# Substitutions in a minibinder against a Bacillales ferritin-like protein

The target was a ferritin-like domain-containing protein from Bacillales.

Target sequence: MDYGQYASTMPADMGMYGQDAMLRAIQESIADEQEDARFYDALAALAPTSLERQIIAKIRDDERKHAIMFRQMYVKSTGYQPPASNQVTENRPRSYLEGVEKAILGELMAFEKYRDLYLRISPMYKNLLFEIMTDEIKHAGYFNWIFTRNKR

Starting binder sequence: QIFADYFLKEIKESKDLKSKVPIVKEWIDISEDEAKKIASAFDKAIKAVKSGKDSEEELLSILSVVSSIIGFNEDELYAIIDDLR

Here is the predicted structure of the unmutated complex.
Amino acid sequence: MDYGQYASTMPADMGMYGQDAMLRAIQESIADEQEDARFYDALAALAPTSLERQIIAKIRDDERKHAIMFRQMYVKSTGYQPPASNQVTENRPRSYLEGVEKAILGELMAFEKYRDLYLRISPMYKNLLFEIMTDEIKHAGYFNWIFTRNKR
Amino acid sequence: QIFADYFLKEIKESKDLKSKVPIVKEWIDISEDEAKKIASAFDKAIKAVKSGKDSEEELLSILSVVSSIIGFNEDELYAIIDDLR
Repeated sequence: MDYGQYASTMPADMGMYGQDAMLRAIQESIADEQEDARFYDALAALAPTSLERQIIAKIRDDERKHAIMFRQMYVKSTGYQPPASNQVTENRPRSYLEGVEKAILGELMAFEKYRDLYLRISPMYKNLLFEIMTDEIKHAGYFNWIFTRNKR
Repeated sequence: QIFADYFLKEIKESKDLKSKVPIVKEWIDISEDEAKKIASAFDKAIKAVKSGKDSEEELLSILSVVSSIIGFNEDELYAIIDDLR
């Protein structure tokens, strides 16, 4: 039984997960977006051209915006800020091209994760999730182009 | 707009520049220096609205630093301006 007013509508409509599962997924997504923004900040510093640096910095800025959007969902659902995440990992690229390749794969995996969340999330958040998950595909496209132009 | 309603409410309800900085840092994982820039931009924009001395063009100019740090696009900045007025 869910004790939150929001949880009782979500589990019945969406099946397996209760309100708590949705909130955990949102909270994890905040942390994931923040980690990605930090990774892309470091990656931009390794870029060999001004153009690539600017593109990667814009992607970093998008990830910062996504974290705000997920945080908005959490506060709207609960009235409270989520607890701070303890799972901060130091995740820096080892080299530029290795980092770009990791970014391509990471963005595609994030798209699948957020599509899955989109299918289970409250209808009031679907427009926000649609923007977030389609941004991940846009980012994968940019990183793939960057990777291609840097192959010898 | 919808993604920022609670953030903007907290910013608007804060008393001064000093109190805006921790609100920004709570919502956005950025450096202290970046948070101060965002807080300063919002404080300046709010003061300009209260004084009646700013056009939409001037408010957009004040808030442009927000898009250089967080990736708000121009339409989102216009929505923020509408919310502040």

All structures and binding outcomes described here were predicted by computer, not measured.

## E34A and S67P

The first design combined E34A with S67P, and predicted affinity fell sharply. In the starting binder, E34 in helix 3 formed a salt bridge with target R64, while S67 in helix 4 grazed target D61. The variant could not be placed reliably. Alanine cannot pair with arginine and proline may have distorted the helix, so either could have been responsible. The starting binder remained the current lead.

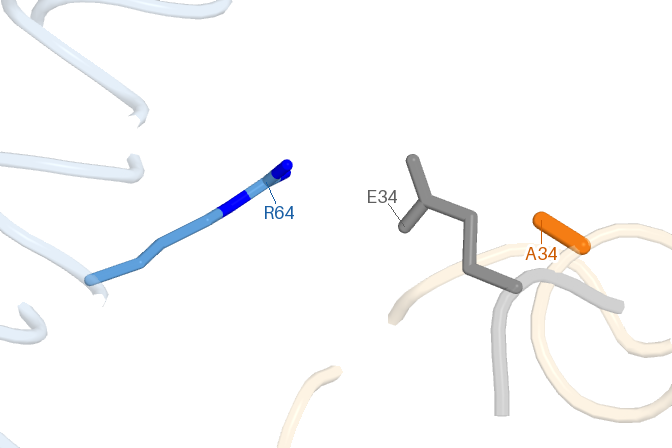
E34A overlaid on the earlier pose near target R64, with the old side chain gray, the new one orange and target residues blue. In every panel, a dashed line is a polar contact in that particular model; the text goes by what most predictions agree on, which may be fewer bonds.

## Y6F and W27D

Y6F with W27D was predicted to be very harmful. Y6 in binder helix 1 had rested against target Q72, V75 and K76, and W27 in helix 2 against target R71, Q72 and V75. No dependable pose emerged. Trading a broad indole for a small carboxylate seemed a likelier cause than removing a hydroxyl.

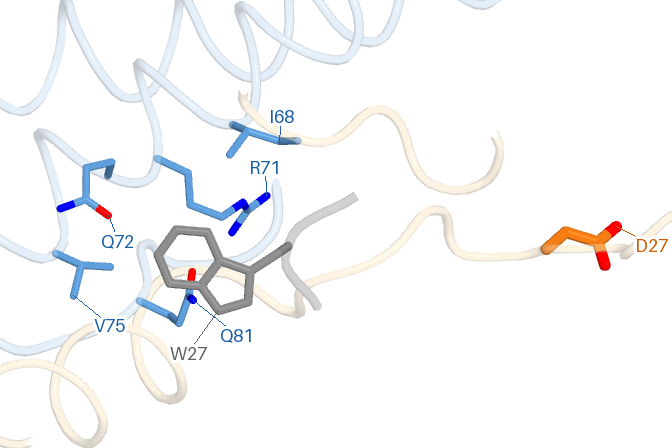
W27D overlaid on the earlier pose, with target I68, R71, Q72, V75 and Q81.

## A4Y and W27H

Predicted affinity dropped steeply with A4Y and W27H. The binder's loop residue A4 had only brushed target Q72, and the variant's placement was uncertain. Histidine may have been too small and polar to replace W27 against target V75, though crowding by the new tyrosine was also possible.

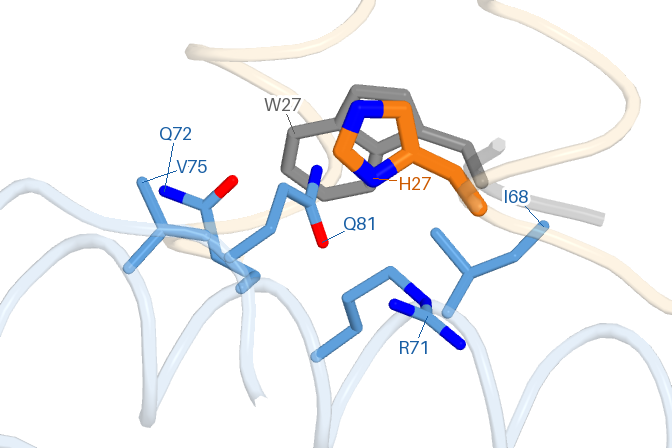
W27H on the earlier pose beside target R71, Q72 and V75.

## I2Y and F72D

The loop substitutions I2Y and F72D were predicted to be strongly harmful. Binder I2 had made a backbone hydrogen bond to target Q72, and binder F72 had lain against target K65. There was no trustworthy pose to inspect. Although aspartate can pair with lysine, it would poorly replace a ring covering the lysine's hydrocarbon stem.

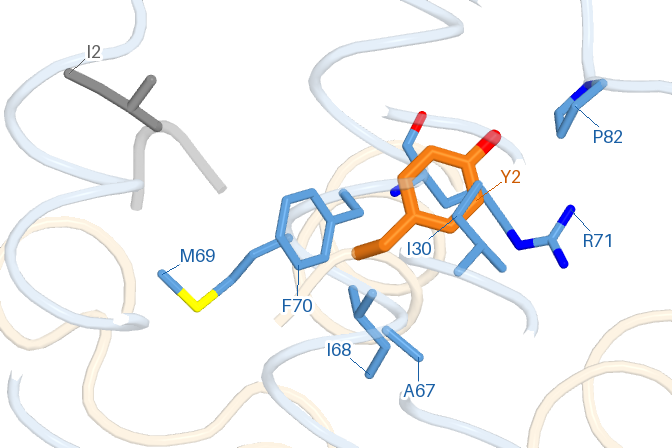
I2Y on the earlier pose near target I68, M69 and R71.

## I28F and D29Y

Together, I28F and D29Y greatly decreased predicted affinity. In the loop after binder helix 2, I28 had touched target I68, while D29 had contacted target Q34 and formed a salt bridge with target R38. The variant found no convincing pose, perhaps because the rings crowded this loop or because its charge was gone.

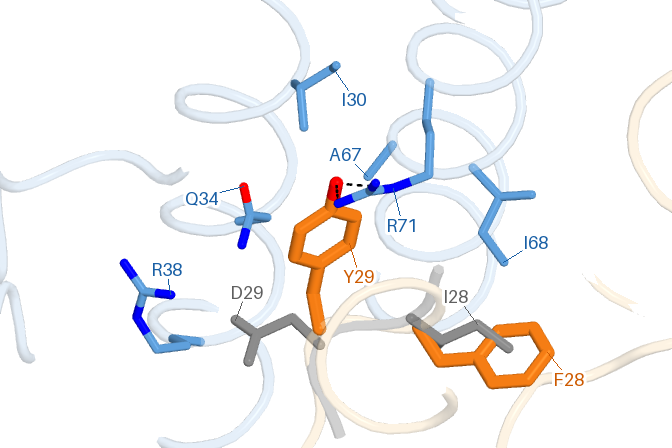
I28F and D29Y with target Q34, R38, I68 and R71.

## E26Y and D29E

A large decrease in predicted affinity followed E26Y and D29E. E26 in binder helix 2 had touched target Q81 and made a backbone hydrogen bond to target R71. Y26 lay against both, hydrogen bonding to R71 and the backbone of target P82. Binder E29 still engaged target Q34 and R38, and binder W27 gained contact with target I68. These contacts did not explain the loss.

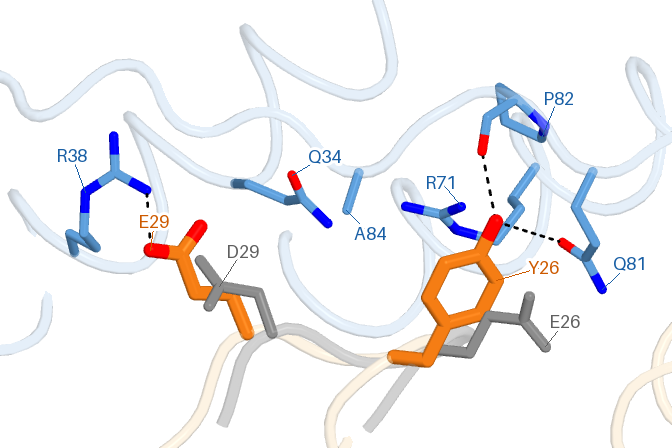
E26Y and D29E with target Q34, R38, R71, Q81 and P82.

## Y6F and E26Q

Y6F with E26Q was predicted to be helpful, and this design became the current lead. Both positions kept their partners: F6 met target Q72, V75 and K76, and Q26 met target R71 and Q81. Binder D5 gained a hydrogen bond to target Q72, which may have contributed, though neither substitution could be credited alone. The tyrosine hydroxyl appeared dispensable, pointing to W27D as the problem in the earlier pairing.

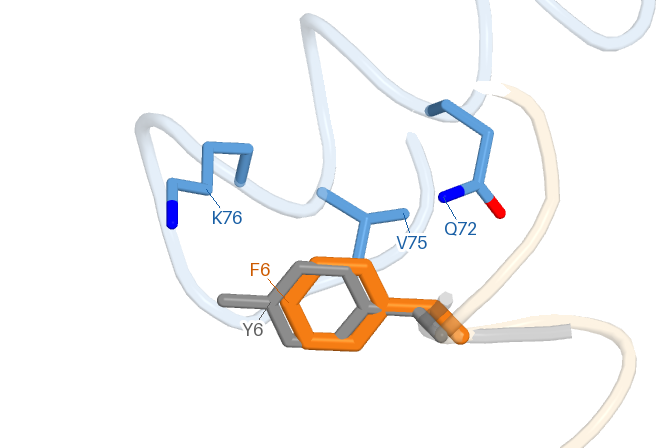
Y6F beside target Q72, V75 and K76.

## D5R and I69D

With D5R and I69D, predicted affinity fell far below that of the current lead. In binder helix 1, R5 bonded to target Q72 through the backbone, replacing the D5 hydrogen bond. In helix 4, D69 preserved the backbone bond from I69 to target R64, but its neighbors came loose: I70 left target K65 and I68, and G71 lost its backbone bond to target D61. Binder F72 did gain contact with target I68. A charge at position 69 plausibly unsettled the adjoining loop, although D5R may also have mattered.

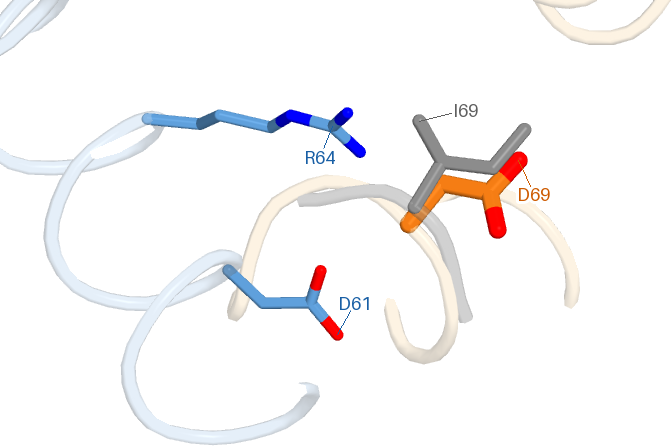
I69D with target D61 and R64.

## F6V and E76N

Predicted affinity increased with F6V and E76N, and both were carried forward. The smaller V6 held on to target Q72 but gave up target V75 and K76, and that lysine formed a salt bridge with binder D5. In binder helix 5, E76 had paired with target K65 while sitting near the like charge of target E131; N76 scarcely reached either. Relief of that repulsion, along with the new salt bridge, may have outweighed the lost contacts.

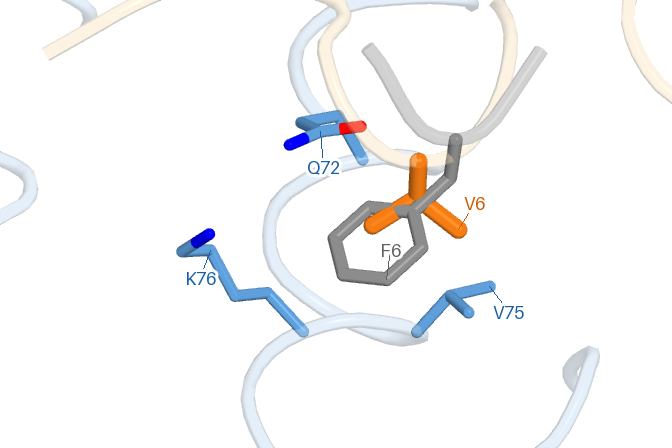
F6V with target Q72, V75 and K76.

## F3Y and Q26D

F3Y and Q26D were predicted to be harmful and were not kept. The ring at binder loop position 3 moved from target M69 to target L128. In the current lead, Q26 lay against target Q81 and hydrogen bonded to it, whereas the shorter D26 hardly reached target Q81 or R71. Lost reach was a reasonable explanation, but the two effects were not separated.

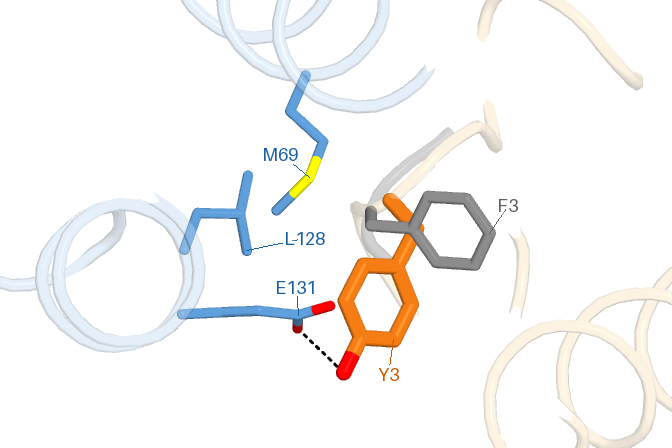
F3Y with target M69, L128 and E131.

## Q1M and S67Y

The pair Q1M and S67Y was predicted to be harmless but no real improvement, so the current lead stood. Neither residue at the binder's N terminus made lasting contact. Y67 reached target K58, where serine had skimmed target D61, and binder F7 gained a backbone hydrogen bond to target Q72. These additions apparently counted for little.

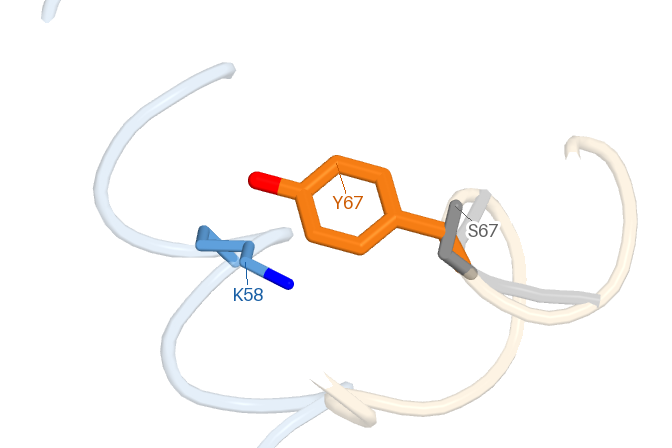
S67Y beside target K58.

## I28V and K36E

I28V with K36E raised predicted affinity, making this design the current lead. V28 retained target I68 and added target R64, while binder F3 lost contact with target M69. Position 36 in binder helix 3 had no stable target contact before or after. The smaller valine may have seated its loop better, but an indirect effect of the charge reversal could not be excluded.

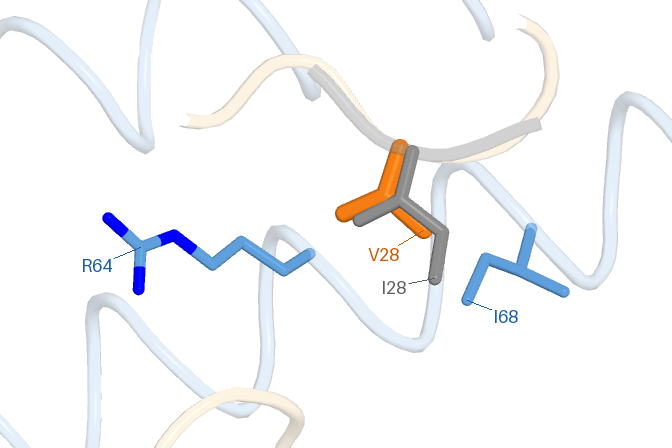
I28V with target R64 and I68.

## F3T and I70K

F3T and I70K were predicted to be severely harmful. In the current lead, F3 rested on target L128, and I70 on target K65 and I68. Neither replacement held a contact, and the binder adopted a different pose. Both removed hydrophobic surface, and the new lysine may also have been repelled by target K65.

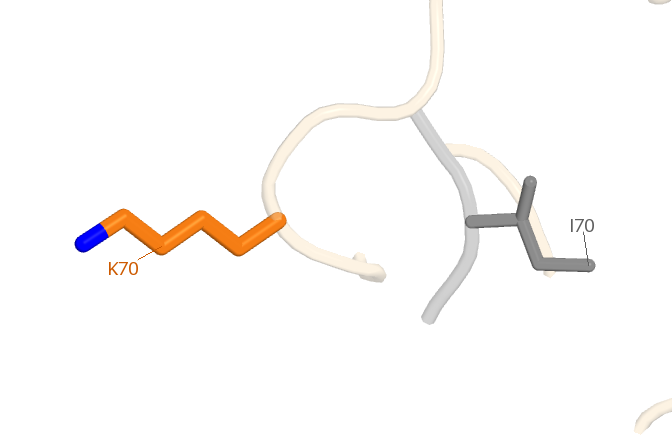
I70K with the old binder overlaid on the new pose and no target residue near enough to draw.

## V6P and E34F

Predicted affinity plunged with V6P and E34F. Binder V6 had contacted target Q72 and V75 in the current lead, with a backbone hydrogen bond to Q72, and binder E34 had paired with target R64. No reliable complex was obtained. As in the first design, a helical proline accompanied removal of that salt bridge, leaving their costs entangled.

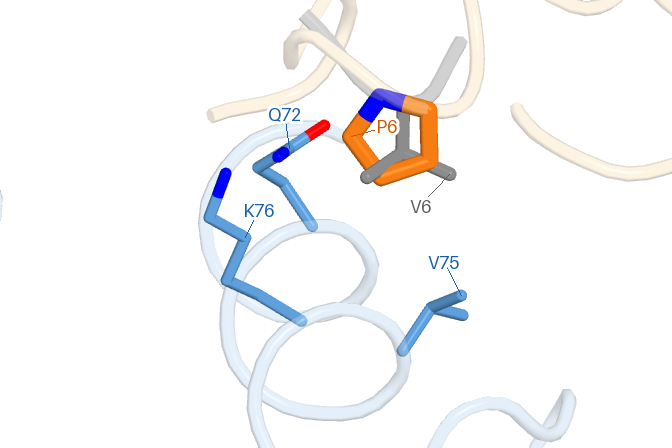
V6P overlaid on the earlier pose, with target Q72, V75 and K76.

## V6F and W27F

Combining V6F and W27F decreased predicted affinity greatly. F6 kept the backbone bond to target Q72 and touched target V75 and K76, while F27 contacted target R71 and Q81 in place of tryptophan's R71, Q72 and V75. Neither side chain now covered target Q72, and binder D5 lost its hydrogen bond there. Since F6 had served in an earlier lead, the smaller ring at 27 was the likelier cause.

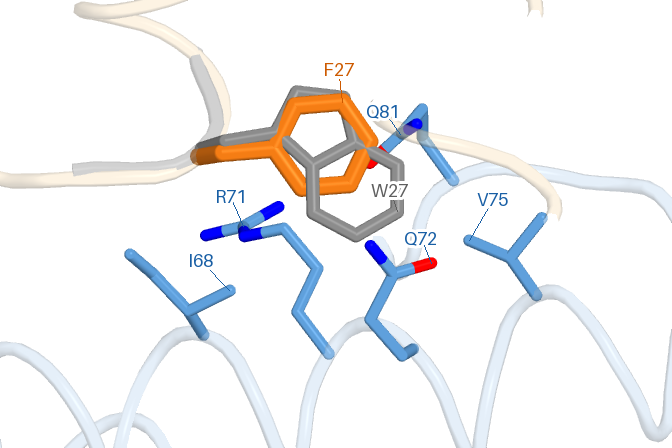
W27F with target I68, R71, Q72, V75 and Q81.

## F3V and W27E

F3V with W27E was predicted to be highly harmful. The substitutions removed the rings that had met target L128 and the target patch of R71, Q72 and V75, and no credible pose remained. Any attraction between glutamate and target R71 seemingly could not compensate.

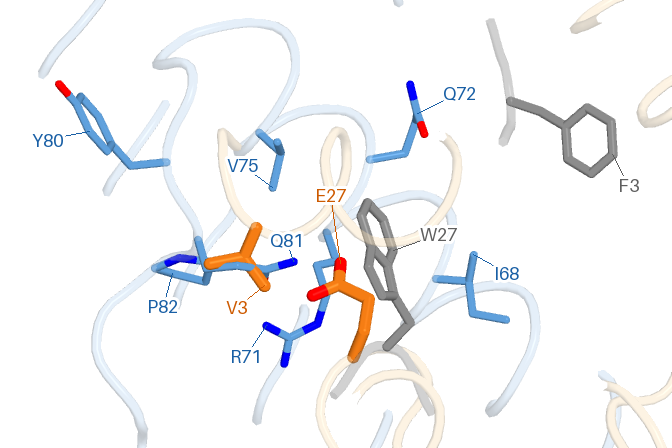
W27E and F3V on the earlier pose, with target R71, Q72, V75 and Q81.

## I2E and D29N

I2E and D29N brought a steep decrease in predicted affinity. Binder I2 had engaged target Q72 and Y125, and binder D29 target Q34 and R38. Neither new residue kept a steady contact, the pose shifted, and binder N73 lost its hydrogen bond to target E131. Losing a hydrophobic contact, a salt bridge or both probably loosened the fit.

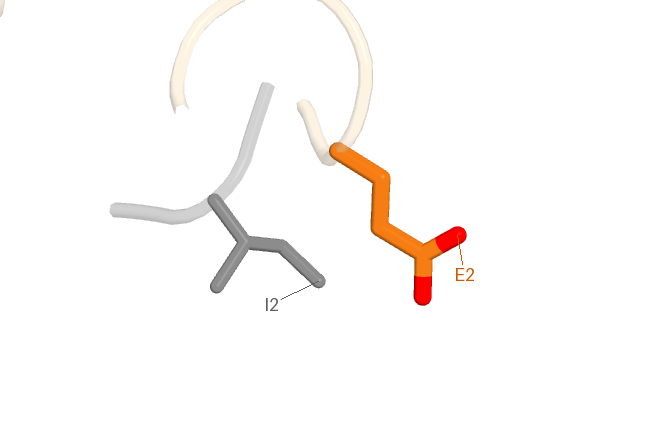
I2E with the old binder overlaid on the new pose and no target residue within drawing range.

## The best design: Y6V, E26Q, I28V, K36E and E76N

The design that added I28V and K36E was best overall, with a confidently modelled interface and predicted affinity far above the starting binder's.

Final sequence: QIFADVFLKEIKESKDLKSKVPIVKQWVDISEDEAEKIASAFDKAIKAVKSGKDSEEELLSILSVVSSIIGFNEDNLYAIIDDLR

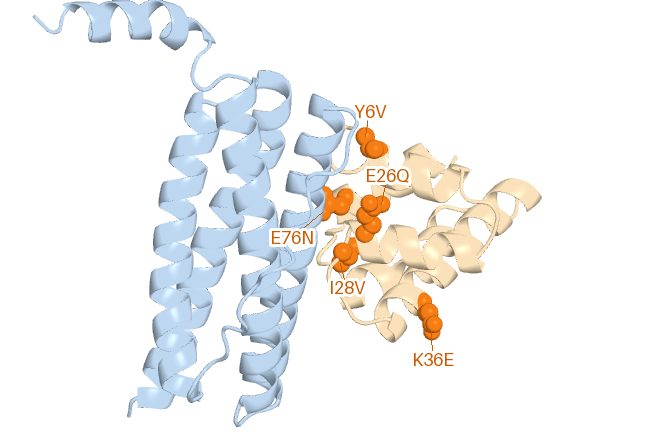
The final complex, with the target pale blue, the binder pale orange and side chains that differ from the start as orange spheres.

The predictions favored a binder that covered the target helix from R64 to K76 with hydrophobic side chains: tryptophan at 27, compact valines at 6 and 28, and I30, I70 and F72. Binder I2 and F3 extended that cover to target Y125 and L128. Acidic binder residues D5, D29 and E34 matched target K76, R38 and R64, respectively, while neutral amides suited position 26, beside target Q81, and position 76, near target E131.

The predictions disfavored designs that replaced W27, put charges at binder positions 2, 69, 70 or 72, altered D29 or E34, or placed proline in a helix. Because substitutions came in pairs, each of these preferences remained an inference.